# Designing a minibinder against prefoldin subunit beta

The target is prefoldin subunit beta: MAENKLPEQQILMQFQAYQEQLQSILLQKENLRMQTLEMEKALEELEASKEKTAFKIVGPIMIKKTVDEIRTEMKERKESYELRVKTLNAAEERVSKKLKEMEDEIRKLVGK

The starting design: MSAAEAFARRMLAALDAGRISPFAIATIDRVGGRVSQTIFDPPTGESQRFPIPEAPADADVLSLRDVLEKLLAQERRRQ

In silico complex, binder last:
Amino acid sequence: MAENKLPEQQILMQFQAYQEQLQSILLQKENLRMQTLEMEKALEELEASKEKTAFKIVGPIMIKKTVDEIRTEMKERKESYELRVKTLNAAEERVSKKLKEMEDEIRKLVGK
Amino acid sequence: MSAAEAFARRMLAALDAGRISPFAIATIDRVGGRVSQTIFDPPTGESQRFPIPEAPADADVLSLRDVLEKLLAQERRRQ
């Protein structure tokens, strides 16, 4: 019985907001993926090194640390990034589903 | 411009901008008196390997700028 419970302008504004949210989620996932690849490459360089120490770069300074310390920190951070990606995947699915539902609503409004 | 020079200039610009990645590292490899350093630049996803003469150093702290400027000087001598 009730139809078009939201004004057309409110539905379109919500649709745009969800589109922006989806774009933000996708950008965050890509940035985490790139950073994960970068950490994997740094770990490869640590493993190729014959020295037991390396430098961690902290802004303008380089601090000597053991390879084991740096490796452990990077592996922990990589695991944290993987968890964040799983959370973003779930958010992406929810937002994509909502956008699909709103597309059907918008199509009905345009069809009159 | 060599790849080493371009990398060093890009890293110096990132340093001046305060945009050095928390994943940046430098490894040292000593083989037959030859030294190489690998500086990983996560914003571009690139790693660069350049043979740089070992500074006489048991130093535990170094300046990133000093290291990059030595790389530039080395590359300019090759050109």

All structures and binding outcomes here are computed, with no measurement behind them.

## The binder's strands and loops

Mutating isoleucine 25 to phenylalanine in the starting design shifts predicted binding favorably. On the binder's first strand, Ile25 rests against Ala42 and Leu46 of a target helix. The ring keeps both contacts and adds target Glu45, while binder Phe23 now reaches target Met74. Fuller coverage of the helix probably explains the gain, and this becomes the working design.

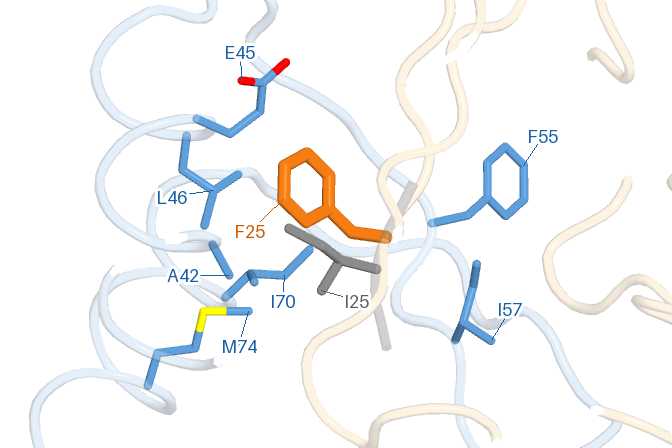
Isoleucine 25 to phenylalanine beside target Ala42, Glu45 and Leu46, with the old side chain gray, the new one orange and target residues blue. Only one of the repeated predictions is pictured each time, with dashes for its possible hydrogen bonds; the text goes by what most predictions agree on, which may be fewer bonds.

If aspartate 60 becomes proline, the working design is predicted to be much the better binder. Asp60, in a binder loop, makes a backbone hydrogen bond with target Lys64. The variant yields no reliable bound structure, so the cause is unclear. Asp60 stays.

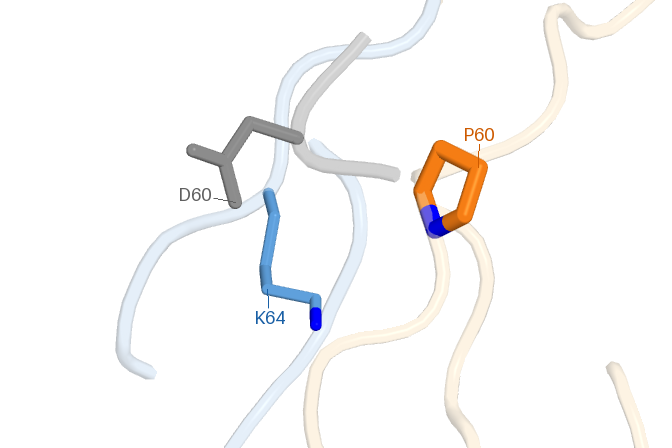
Aspartate 60 to proline near target Lys64, overlaid on the earlier design's pose.

With leucine 62 changed to methionine, the design is predicted to bind more weakly. Either side chain on this binder strand touches target Phe55 and Met62, and the backbone pairing holds. Elsewhere, binder Ser21 loses its hydrogen bond to target Glu38, and binder Leu64 leaves target Pro60. Flexible methionine may anchor the strand less firmly, and leucine is kept.

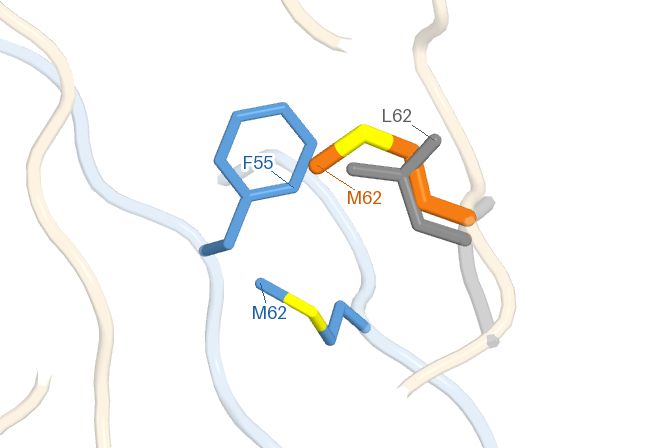
Leucine 62 to methionine beside target Phe55 and Met62.

## Facing the target's helices

Changing phenylalanine 23 to proline, phenylalanine 40 to tyrosine and proline 43 to glutamate together greatly weakens predicted binding. The binder's Phe23 loop normally touches target Gln35, Glu38, Met39, Met74, Arg77 and Tyr81. Its Phe40 lies on target Lys41, Ala42 and Glu45, and its Pro43 on Glu38. No trustworthy complex emerges, and no single mutation can be blamed. All three are dropped.

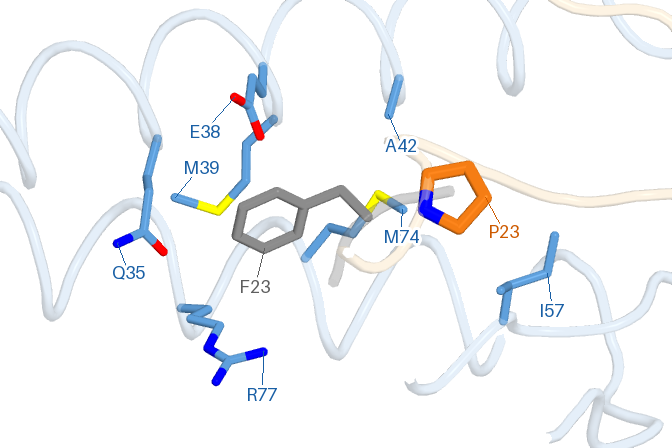
Phenylalanine 23 to proline, overlaid on the earlier pose, near target Gln35, Met39 and Arg77.

Phenylalanine 23 to aspartate, on its own, probably means a large loss in predicted affinity. The binder shifts position, and the ring's broad packing gives way to a backbone hydrogen bond with target Arg94. A short, charged side chain seems ill suited to covering the target's methionines, so Phe23 stays.

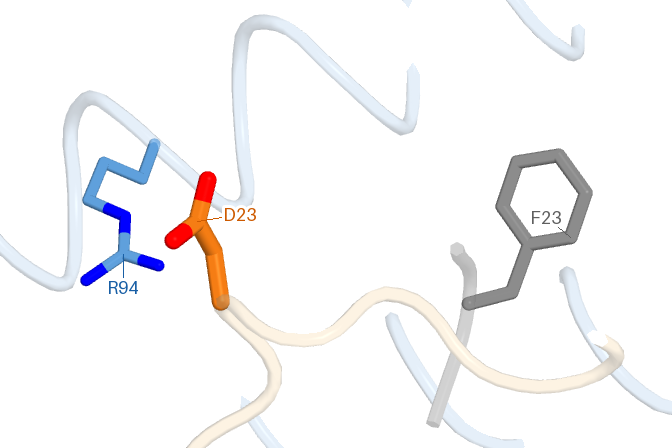
Phenylalanine 23 to aspartate near target Arg94, with the old binder overlaid on the new pose.

Should proline 42 become tyrosine, predicted affinity falls sharply. Pro42 sits in a binder loop against target Glu38. Tyrosine adds target Ala42, but binder Phe23 loses target Glu38 and Met74, and binder Phe25 loses Glu45. The bulkier residue may pry those rings away, and it is discarded.

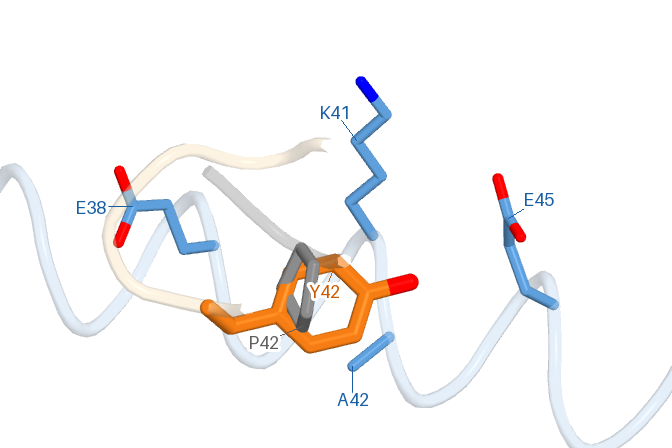
Proline 42 to tyrosine beside target Glu38, Lys41, Ala42 and Glu45.

## Around the target's strands

Placing glutamine 37 to methionine in the working design moves predicted binding in a favorable direction. From the binder's second strand, glutamine only grazes target Met62, whereas methionine settles against it, a plausible hydrophobic match. Binder Asp29 also leaves the like-charged target Glu51, which may help. Met37 is carried forward.

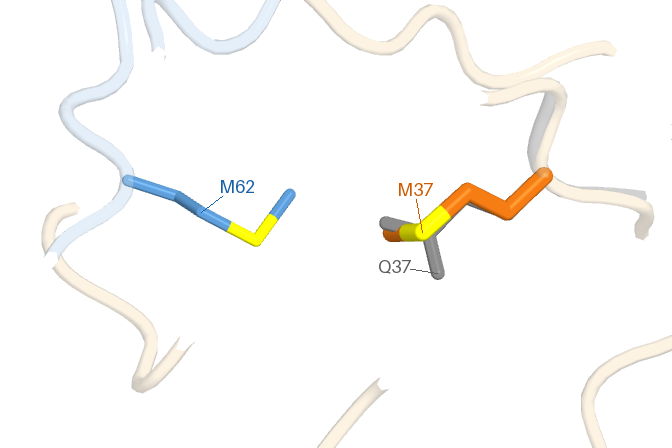
Glutamine 37 to methionine beside target Met62.

If leucine 72 becomes isoleucine, the variant is expected to roughly match the working design. Neither residue, on the binder's third helix, makes lasting contact with the target. Leucine remains.

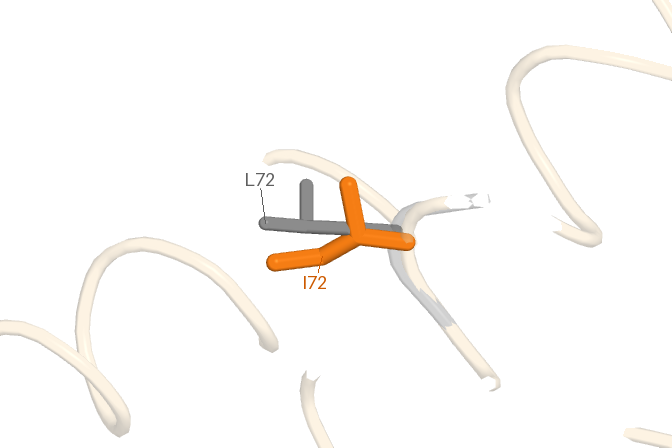
Leucine 72 to isoleucine, with no target residue close enough to draw.

With serine 63 changed to threonine, the design binds about as strongly in the prediction. Both strand residues merely brush target Pro60 and Met62, so the extra methyl group apparently finds little to do. Serine stays.

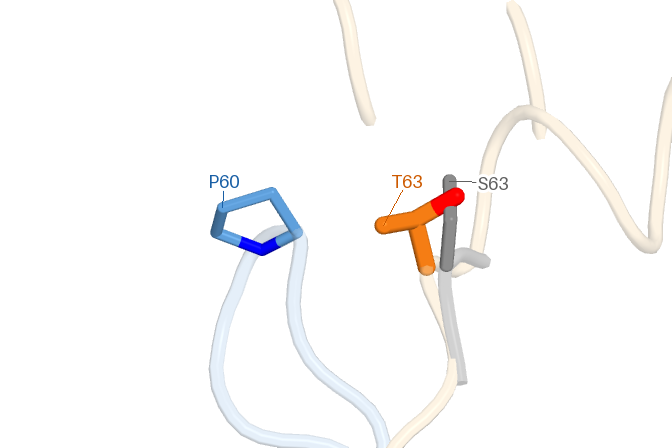
Serine 63 to threonine near target Pro60.

## The loops at either side

The predicted consequence of phenylalanine 23 to isoleucine is weaker binding. Isoleucine holds target Met39 and Arg77 but gives up Gln35, Glu38 and Met74. Binder Phe25 picks up Met74, yet binder Phe40 loses target Lys41 and Ala42. Hydrophobicity alone seems insufficient without the ring's reach, and Phe23 is retained.

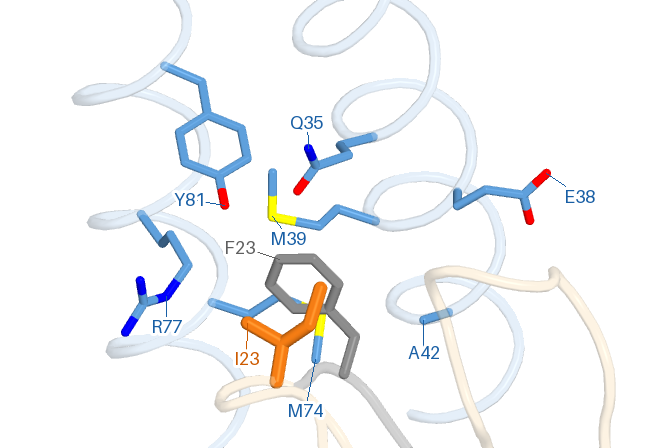
Phenylalanine 23 to isoleucine among target Gln35, Glu38, Met39, Met74 and Arg77.

Aspartate 60 to proline, now tried alongside Met37, probably makes no real difference to predicted affinity. The backbone hydrogen bond with target Lys64 survives, presumably through the carbonyl, since proline has no amide hydrogen. Binder Ile28 also gains a backbone bond with target Thr53. These contacts do not explain why the same mutation fared so badly earlier. Asp60 stays.

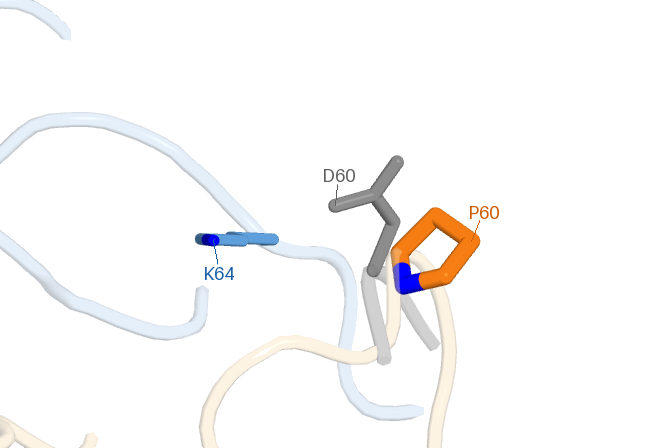
Aspartate 60 to proline beside target Lys64.

Should alanine 24 become serine, expected affinity holds about steady. Both small loop residues touch target Ile57 and pair with its backbone, a bond that needs no hydroxyl. Alanine is kept.

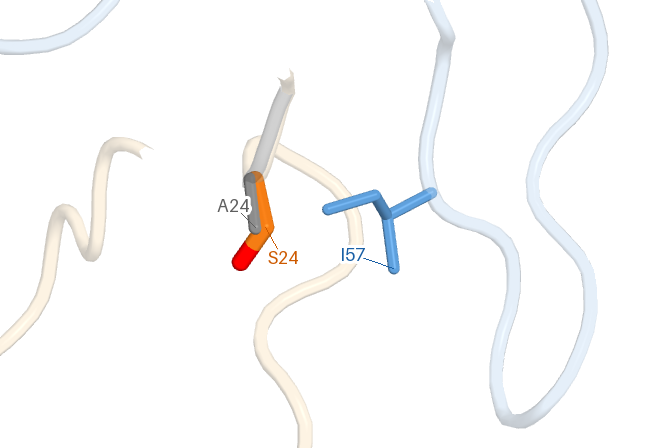
Alanine 24 to serine beside target Ile57.

Introduced together, phenylalanine 23 to tyrosine, aspartate 60 to asparagine and leucine 62 to phenylalanine shift predicted binding favorably. Tyr23 keeps most of the old ring's contacts, losing target Glu38 but adding a hydrogen bond to target Gln35. Asn60 preserves the backbone bond with target Lys64. Phe62, like leucine, pairs with target Met62 and lies against it and Phe55. The new hydrogen bond or the larger surface at 62 could contribute, but neither is tested alone. All three enter the working design.

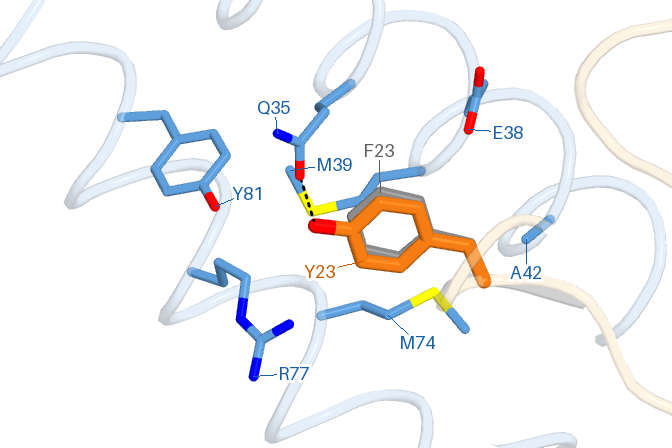
Phenylalanine 23 to tyrosine among target Gln35, Met39, Met74 and Arg77.

## The rim of the interface

If leucine 64 becomes lysine, the working design is predicted to remain the better binder. From the binder's third helix, Leu64 covers target Ile57, Pro60 and Met62. Lysine trades Met62 for Ile61 and hydrogen bonds to the target's Gly59 backbone, while binder Leu15 loses Pro60. The polar bond apparently cannot repay bringing a charge onto this greasy patch. Leucine stays.

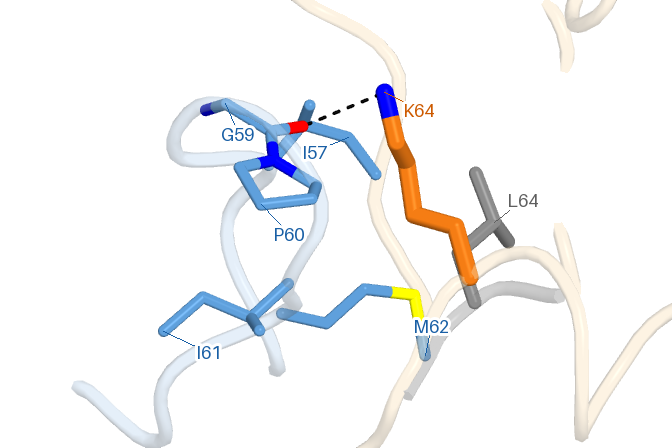
Leucine 64 to lysine near target Ile57, Gly59, Pro60, Ile61 and Met62.

With serine 47 changed to glycine, the design is computed to bind less strongly. Serine only skims target Glu45 and glycine makes no lasting contact, so the contacts explain little. Glycine may loosen the binder's third strand, and it is not adopted.

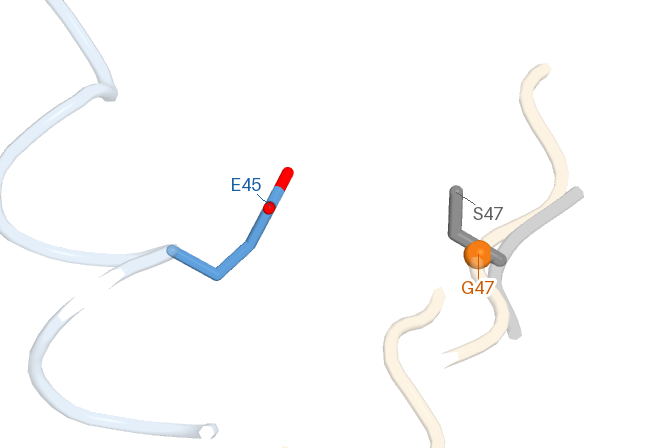
Serine 47 to glycine near target Glu45.

Changing asparagine 60 to glutamine leaves predicted binding about where it was. The backbone bond with target Lys64 persists despite the longer side chain, and Asn60 remains.

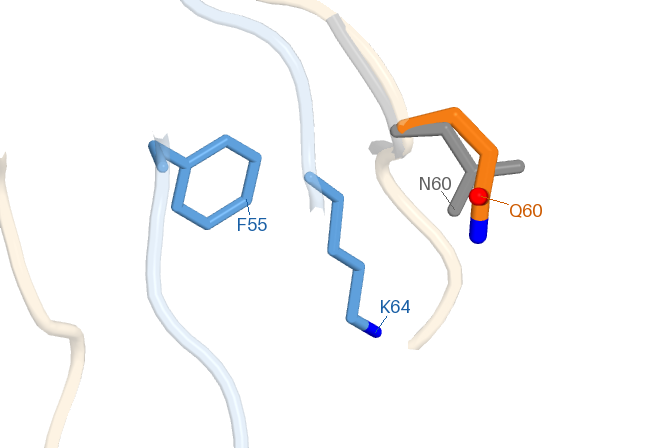
Asparagine 60 to glutamine near target Phe55 and Lys64.

## What this target wants

The best design carries Tyr23, Phe25, Met37, Asn60 and Phe62, and is predicted to bind far better than the start: MSAAEAFARRMLAALDAGRISPYAFATIDRVGGRVSMTIFDPPTGESQRFPIPEAPADANVFSLRDVLEKLLAQERRRQ

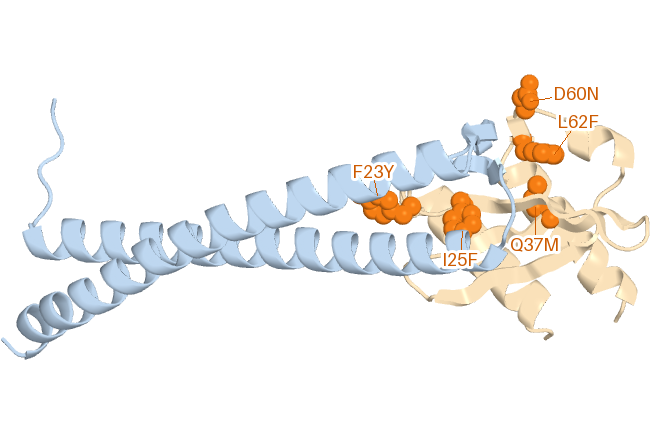
The final complex, with the target pale blue, the binder pale orange and side chains that differ from the start as orange spheres.

The predictions favor aromatic rings against the target's helices: phenylalanine or tyrosine at binder position 23, over target Met39, Met74 and Arg77, and phenylalanine at 25, over Ala42, Glu45 and Leu46. Binder Phe40 and Pro42 complete this face.

Around target Phe55, Ile57, Pro60 and Met62, they favor hydrophobic binder side chains: methionine at 37, leucine or phenylalanine at 62, and leucine at 64. Binder positions 24, 26, 60, 62 and 64 also supply backbone hydrogen bonds. Conservative swaps at 24, 60, 63 and 72 change little, though proline at 60 is unpredictable.

The modelled results argue against small or charged residues at binder position 23, a bulky ring at 42, glycine at 47, methionine at 62 and lysine at 64.